# Mutating a minibinder against an outer membrane lipoprotein-sorting protein

The target was the outer membrane lipoprotein-sorting protein from Thermoflavifilum.

Target sequence: MKFCAWLLIGITLAATGYAQQMTPYGQSDPKAKAVLDALSKQYKTYHSIKATFKLQVINPDGKVADQRNGVAILQGNAYHIEIGGQVLICDGTTTWNYSKETNEVQINRYSPDNSMISPTRLFTNFYDQDFLYRLMPDTRANGRVYQHIEMTPFDKSKSFFRVDLTIDKAKKQIVKAEIYDKSGVHYVYSIQQFTPNVKVTEQTFTFNPKLHPGISVVDLRT

Starting binder sequence: MVYSPRVRAMARWLLAQELIFGGMPPGVNAMVRQGDITAEEARELLALLQEMLPKEESELIRYQIAHLIEETERALAEMEREERRR

The two are predicted to dock like this:
Amino acid sequence: MKFCAWLLIGITLAATGYAQQMTPYGQSDPKAKAVLDALSKQYKTYHSIKATFKLQVINPDGKVADQRNGVAILQGNAYHIEIGGQVLICDGTTTWNYSKETNEVQINRYSPDNSMISPTRLFTNFYDQDFLYRLMPDTRANGRVYQHIEMTPFDKSKSFFRVDLTIDKAKKQIVKAEIYDKSGVHYVYSIQQFTPNVKVTEQTFTFNPKLHPGISVVDLRT
Amino acid sequence: MVYSPRVRAMARWLLAQELIFGGMPPGVNAMVRQGDITAEEARELLALLQEMLPKEESELIRYQIAHLIEETERALAEMEREERRR
Repeated sequence: MKFCAWLLIGITLAATGYAQQMTPYGQSDPKAKAVLDALSKQYKTYHSIKATFKLQVINPDGKVADQRNGVAILQGNAYHIEIGGQVLICDGTTTWNYSKETNEVQINRYSPDNSMISPTRLFTNFYDQDFLYRLMPDTRANGRVYQHIEMTPFDKSKSFFRVDLTIDKAKKQIVKAEIYDKSGVHYVYSIQQFTPNVKVTEQTFTFNPKLHPGISVVDLRT
Repeated sequence: MVYSPRVRAMARWLLAQELIFGGMPPGVNAMVRQGDITAEEARELLALLQEMLPKEESELIRYQIAHLIEETERALAEMEREERRR
């Protein structure tokens, strides 16, 4: 999830207040760091990633409010994501949001900042500087062991207060990311299929309006 | 209220980013830093989002609109503070 669906998730500044947590909950766990370091090392060996995923949005009462399936292709800062009839593309500089249902595209700048995480930056050392983390007890299912990492952002202005990662221990692969929003909403990104090193071209990460007769184009870059 | 096509497109783009970034997109603040949105446009965007929220039937989209409202309010507050320093 983190380097599949969640890797496609930037970090925004959105604020309601919450208290920053302290020791032992406020200090990063060396065992969690070891898991994240191994994960990051594995991720750095991939030239590209293709993942299918499911997004579930869960209400504060525990009921699933919405569910959508998606496909993501990632390479460096570039992405191509299809979810819910939307096609979201970035070549590392420019973003396109194409709606299949309305045949419309919006064009904007790709503008990462210190609070936003690109796919490649999620597996460097941002977790040492941006999050407090703790290793939770392992779980077991279907003959596999899953590691669980709880991540709490240092920046109190974030819209979320916790991210939980579920990692397949043997594969060193994120299989689920859960984002707990301050509103009480809970986003669950679950990886269904993960394929490293798929073949990609420059065309994978660009959008060509000429292939869409009648398209409405709005360029938001001033 | 009638909203400009540009502000409507901003809302659509922001909502699509919310879908894949779960409340963590670069969002309105990135547009402010790059000079791609004015304070007047941000006020119009906020009004549009506030009008959309009670009409939206999808719980996912309602949560996304609520995130964008909060982000836009903070961005406007920062823009207005900068105006006062001049």

All structures and binding changes described here were computed predictions, not experimental observations.

## L19N + E59D

In the starting binder, L19 of helix 1 lay against target R68 and I83, and its backbone hydrogen-bonded to target Y189. E59, in helix 4, hydrogen-bonded to target N59 and touched A65. The mutant was predicted to bind far worse, leaving the starting design as the incumbent.

N19 formed hydrogen bonds with target R68, D59 had no lasting partner, and the binder shifted position. Losing a hydrophobic side chain or shortening the acidic one could each have loosened the fit.

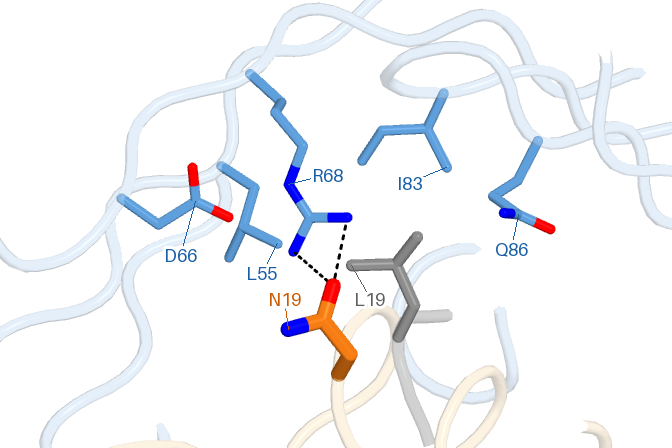
L19N, with the old side chain in gray, the new one in orange, and target residues including R68 and I83 in blue. Throughout, dashed lines are the polar contacts of just the one model drawn; a bond that most other predictions lack is treated as absent in the text.

## I20V + H67N

I20 of helix 1 rested on target I81 and L88, while H67 of helix 4 hydrogen-bonded to target D181. The pair was predicted to be neutral and was not kept.

Valine, although a carbon smaller, retained both hydrophobic partners, which probably explained its tolerance. N67 only grazed target D181, suggesting that the histidine's hydrogen bond was dispensable.

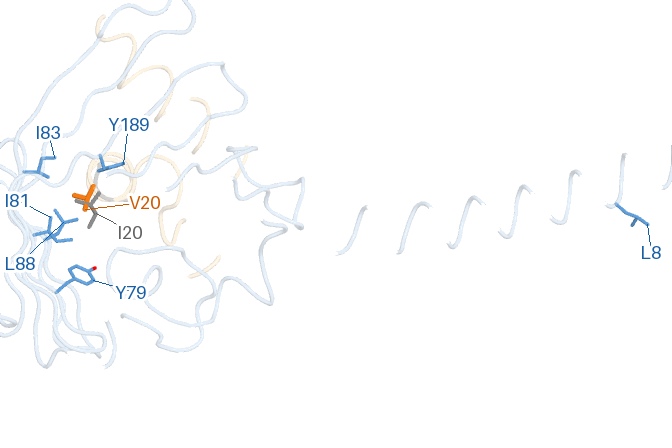
I20V among target I81, I83, L88 and Y189.

## A9G + P25G

A9 in helix 1 touched target V218, whereas the loop residue P25 made no consistent contact. Replacing both with glycine was predicted to be beneficial, and this mutant became the incumbent.

G9 merely brushed target Q106, V218 and L220, and G25 remained without a partner, so the contacts did not explain the gain. Glycine may have allowed the helix or loop to settle differently, but neither mutation was tested alone.

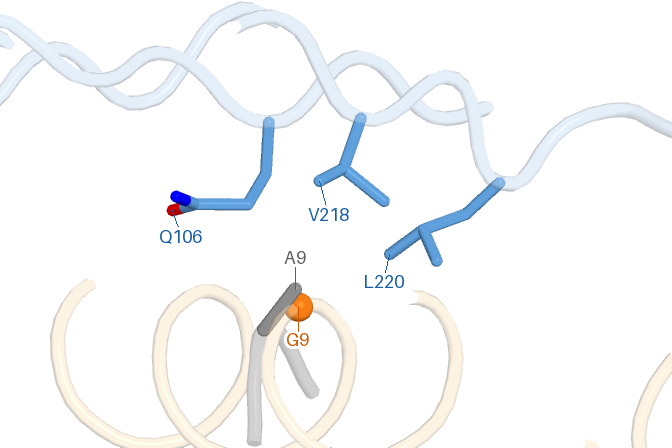
A9G beside target Q106, V218 and L220.

## A16Y + M24F

The small helix 1 residue A16 sat against target N97, and M24, in the following loop, skimmed target S115 and M116. These aromatic replacements were expected to hurt, and the incumbent stood.

Y16 hydrogen-bonded to target Q86 and touched N97 and S99. F24 met a broad hydrophobic group that included target W6, I117, F131 and F160. The added contacts did not account for the loss, though accommodating either ring may have carried a steric cost.

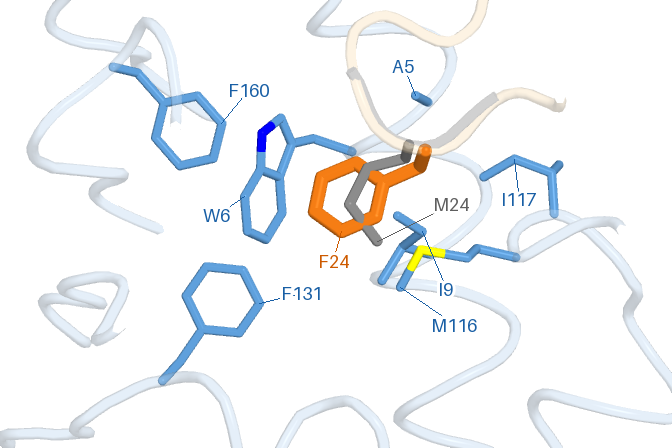
M24F with target W6, M116, I117, F131 and F160.

## W13N + A30G

W13 of helix 1 hydrogen-bonded to target T95 and, through its backbone, to N97, while lying against N97, Q106, N108 and L220. A30 of helix 2 scarcely reached target S111. The combination was predicted to be strongly deleterious and was discarded.

N13 retained only target Q106 and L220, and G30 had no stable contact. The likelier cause was loss of the indole, which offers both a broad surface and a hydrogen-bond donor, although glycine could also have weakened helix 2.

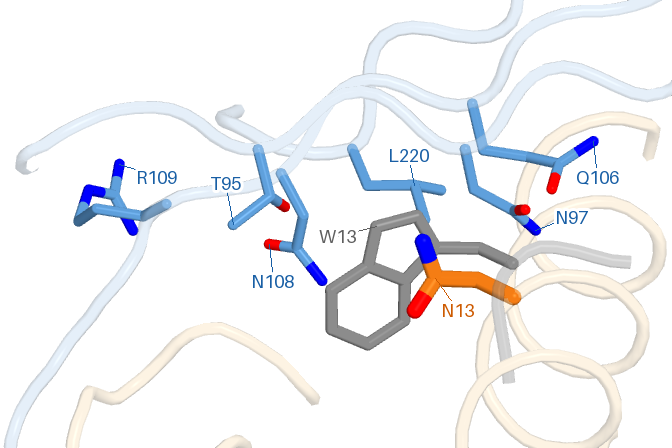
W13N facing target T95, N97, Q106, N108 and L220.

## A16T + I20V

In the incumbent, A16 touched target N97, and I20 nestled among target I81, I83 and L88. This mutant was expected neither to help nor to hurt, and it was set aside.

T16 leaned on target Q86 and L88. V20 kept target L88 and made a backbone hydrogen bond to Y189. Both positions apparently accommodated a modest change in size.

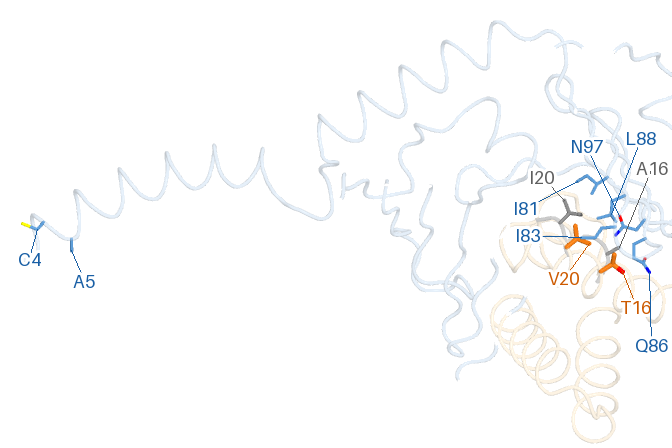
I20V and A16T near target I81, I83, Q86, L88 and N97.

## M10K + Q34R

M10 of helix 1 lay on target L220, and Q34 of helix 2 made glancing contact with target R109 and S111. Predicted binding was essentially unchanged, so the incumbent remained.

K10 still met target L220, plausibly because lysine's hydrocarbon stem could stand in for methionine. R34 rested against target S111 without forming a salt bridge.

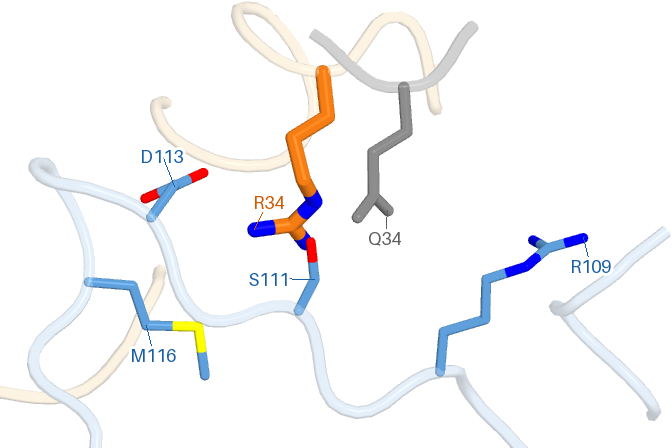
Q34R alongside target R109, S111 and D113.

## M10N + L19Y

These mutations replaced M10, which contacted target L220, and L19, which in the incumbent contacted target I83 and Q86. The mutant was predicted to bind worse and was dropped.

N10 hardly reached target L220, while Y19 kept target Q86 but lost I83. Each position had thus given up a hydrophobic contact for a more polar side chain, and either change could have been responsible.

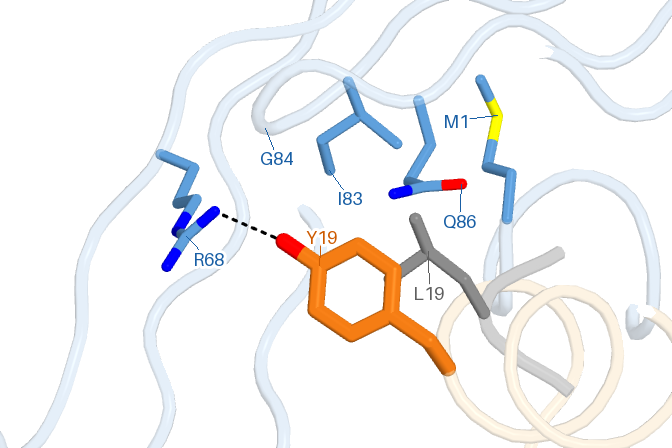
L19Y near target R68, I83 and Q86.

## E18Y + L19F

E18 in helix 1 had no regular partner, while its neighbor L19 touched target I83 and Q86. Placing rings at both positions was predicted to be neutral, and neither was carried forward.

Y18 hydrogen-bonded to target S159 and D181, and F19 turned to target L55. Position 19 seemed able to exchange one hydrophobic partner for another, although a gain at position 18 might have masked a loss.

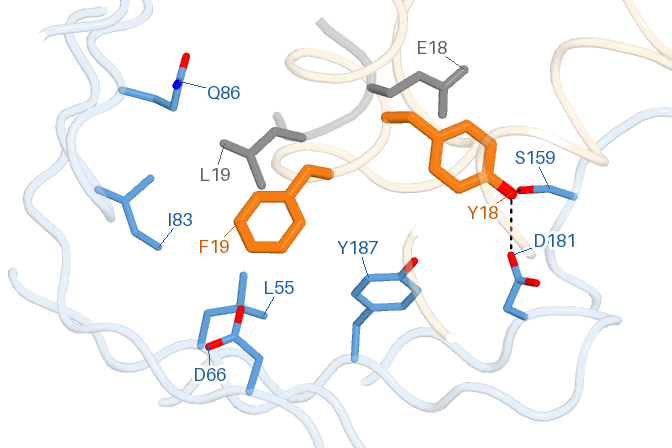
L19F and E18Y with target L55, I83, S159 and D181.

## W13N + L19Q

W13 spanned target T95, N97, Q106, N108 and L220, and L19 adjoined target I83 and Q86. The two amides were predicted to be deleterious, leaving the incumbent in place.

N13 touched only target Q106, and Q19 hydrogen-bonded to target R68, apparently too little to replace the lost nonpolar surface. W13N had now fared poorly with different companions, strengthening the inference that the tryptophan mattered.

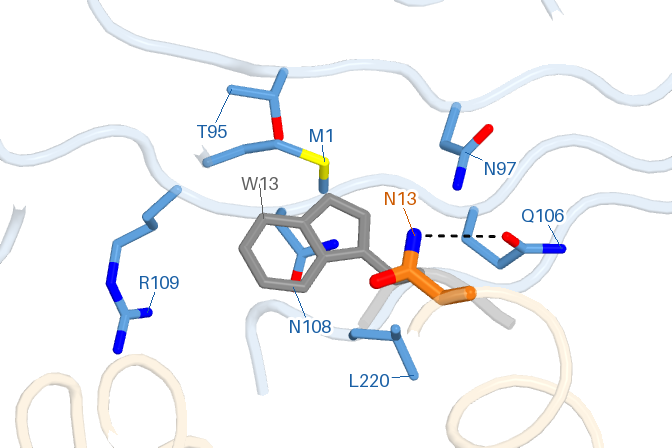
W13N with target T95, N97, Q106, N108 and L220.

## R12H + I20E

R12 of helix 1 formed a salt bridge with target E104, and I20 occupied the patch made by target I81, I83 and L88. Together the mutations were expected to hurt, and they were rejected.

H12 lost the salt bridge and only brushed target E104 and Q106. E20 stayed against target I81 and L88, with a backbone hydrogen bond to Y189. Removing a carboxylate from water to place it among hydrocarbons is costly, which offered a likely explanation, though the lost bridge could have contributed.

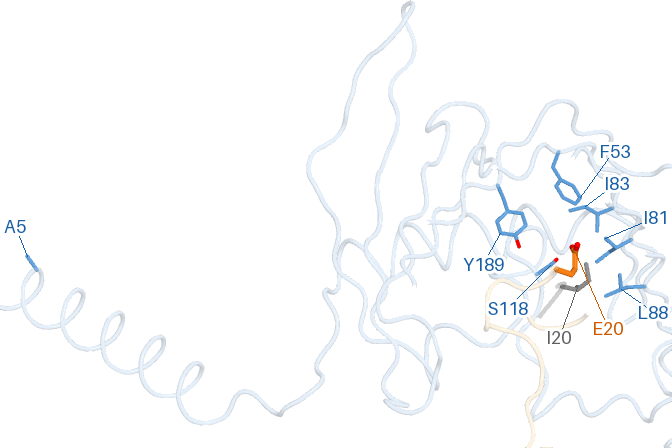
I20E amid target I81, I83, L88 and Y189.

## A16Y + L19Q

A16 abutted target N97, and L19, a helical turn farther along, met target I83 and Q86. Worse binding was predicted, so the incumbent was retained.

Y16 lay against target Q86 and N97, while Q19 made only faint contact with target Y189. Both mutations had appeared in other unfavorable pairs. Excess bulk at position 16 and lost hydrophobicity at position 19 remained plausible but inseparable causes.

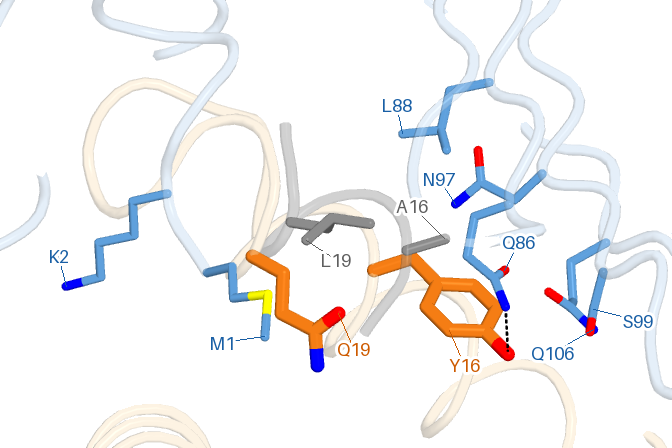
L19Q and A16Y beside target Q86, L88, N97 and S99.

## Q17H + I61T

Q17 in helix 1 hydrogen-bonded to target N97, and I61 in helix 4 grazed target R68. The predicted effect was neutral, and the mutant was not adopted.

H17 exchanged the hydrogen bond for contact with target L88, while T61 stayed at the fringe of target R68. Neither original side chain appeared essential.

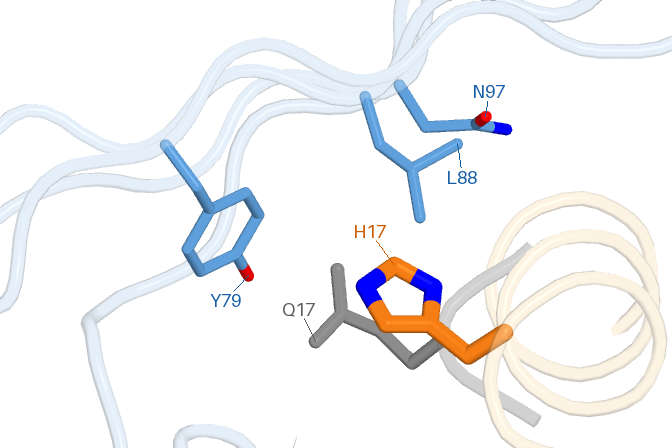
Q17H near target Y79, L88 and N97.

## L19I + L60A

L19 bordered target I83 and Q86, while L60 of helix 4 rested on target V57 and D66. The mutant was predicted to bind about as well as the incumbent, which it did not replace.

I19 lightly touched target L55 and Y189, and A60 met target V185. The leucines' exact contacts therefore seemed replaceable. At position 19, nonpolar character may have counted for more than any particular partner.

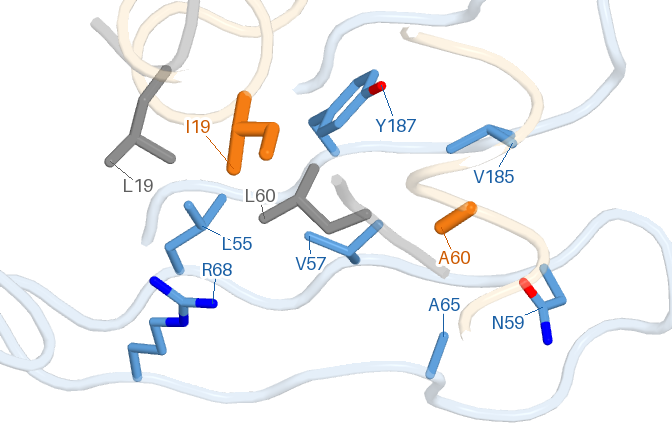
L60A and L19I with target L55, V57, R68 and V185.

## M10V + F21M

M10 leaned on target L220, whereas F21 of helix 1 had no persistent contact in the incumbent. These mutations were expected to make little difference and were not retained.

V10 preserved the contact with target L220, as lysine had, consistent with a loose requirement for hydrocarbon there. M21 reached target L8 and M116 without an evident advantage.

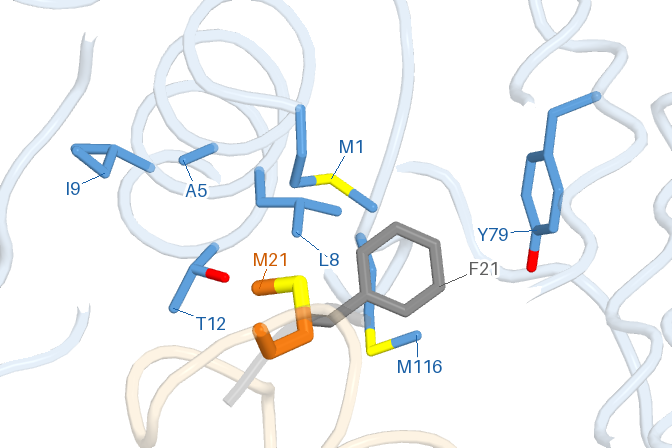
F21M beside target L8, Y79 and M116.

## P5R + M31F

P5, early in helix 1, only skimmed target V218, and M31 of helix 2 had a similarly slight contact with target N108. The mutant was predicted to bind better and became the incumbent.

R5 hydrogen-bonded to target S216 and the backbone of V217 while lying along V218. F31 settled against target N108 and L220, both also partners of binder W13. Arginine's reach and donor groups probably suited the target strand, and the phenyl ring may have extended the packing around the tryptophan. The credit belonged to the pair.

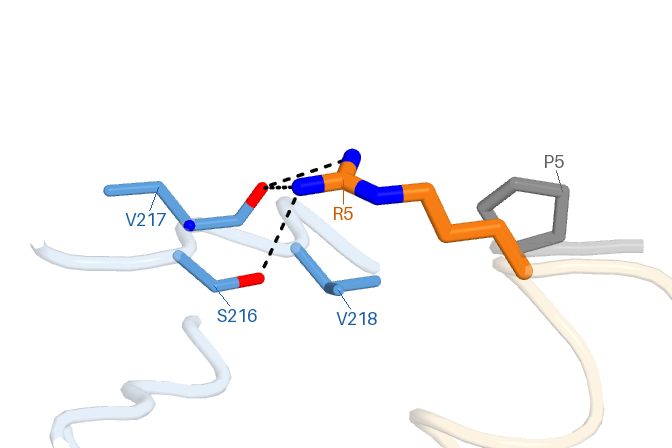
P5R alongside target S216, V217 and V218.

## R12Q + D36S

Both original residues formed salt bridges, R12 with target E104 and the loop residue D36 with target R109. Removing their charges was predicted to be neutral, and the incumbent held.

Q12 rested on target Q106, and S36 just reached target L220. The bridges apparently contributed little, perhaps because water competed for the charged groups. This also made I20E the likelier source of the loss in R12H + I20E.

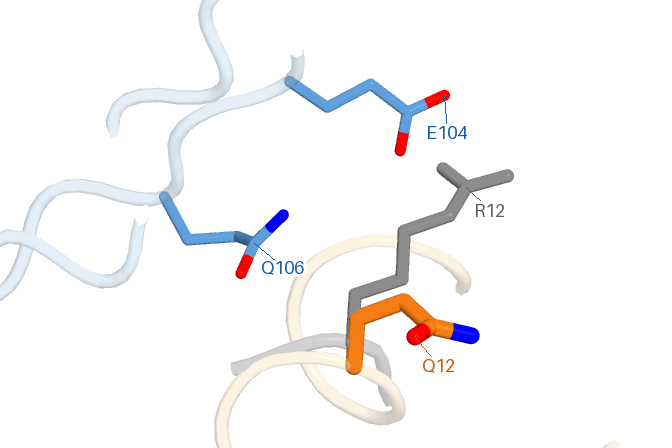
R12Q next to target E104 and Q106.

## The resulting design and the target's preferences

The best design carried A9G + P25G and P5R + M31F. It was predicted to bind better than the starting binder, with a confidently modelled interface.

Final binder sequence: MVYSRRVRGMARWLLAQELIFGGMGPGVNAFVRQGDITAEEARELLALLQEMLPKEESELIRYQIAHLIEETERALAEMEREERRR

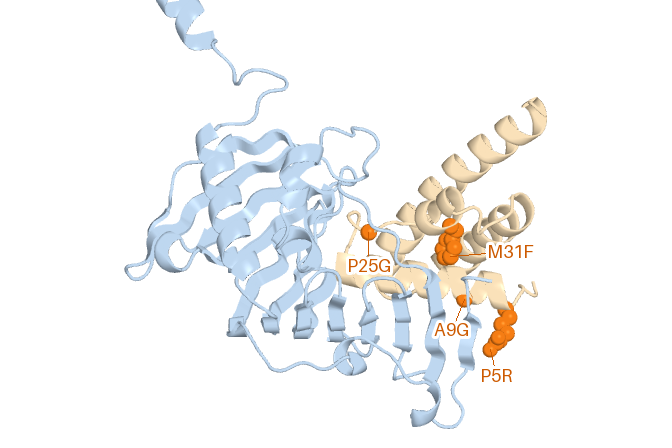
The final complex, with the target in pale blue, the binder in pale orange, and side chains that differ from the start as orange spheres.

The predictions favored an interface built on binder helix 1, although paired mutations left every single-position preference an inference. The strongest case was for tryptophan at position 13, covering target N97, Q106, N108 and L220 and hydrogen-bonding to T95. Binder position 20 suited isoleucine or valine against the hydrophobic patch around target I81 and L88. Position 19 accepted nonpolar leucine, isoleucine or phenylalanine, position 16 a small alanine or threonine, and position 10 a side chain able to lie on target L220.

Around that core, the predictions favored glycines at binder positions 9 and 25 together, and arginine at 5 with phenylalanine at 31, reaching the target's S216 to V218 strand and its N108 and L220, respectively. The salt bridges from binder positions 12 and 36 appeared optional, whereas E59 was safer retained, since it was shortened only in a strongly deleterious mutant.

The binder substitutions to avoid, by these predictions, were asparagine at 10 or 13, tyrosine at 16, amides or tyrosine at 19, and a carboxylate at 20. Added contacts alone did not ensure better predicted binding, and side chains whose size and polarity matched their patch of the target were the safer choice.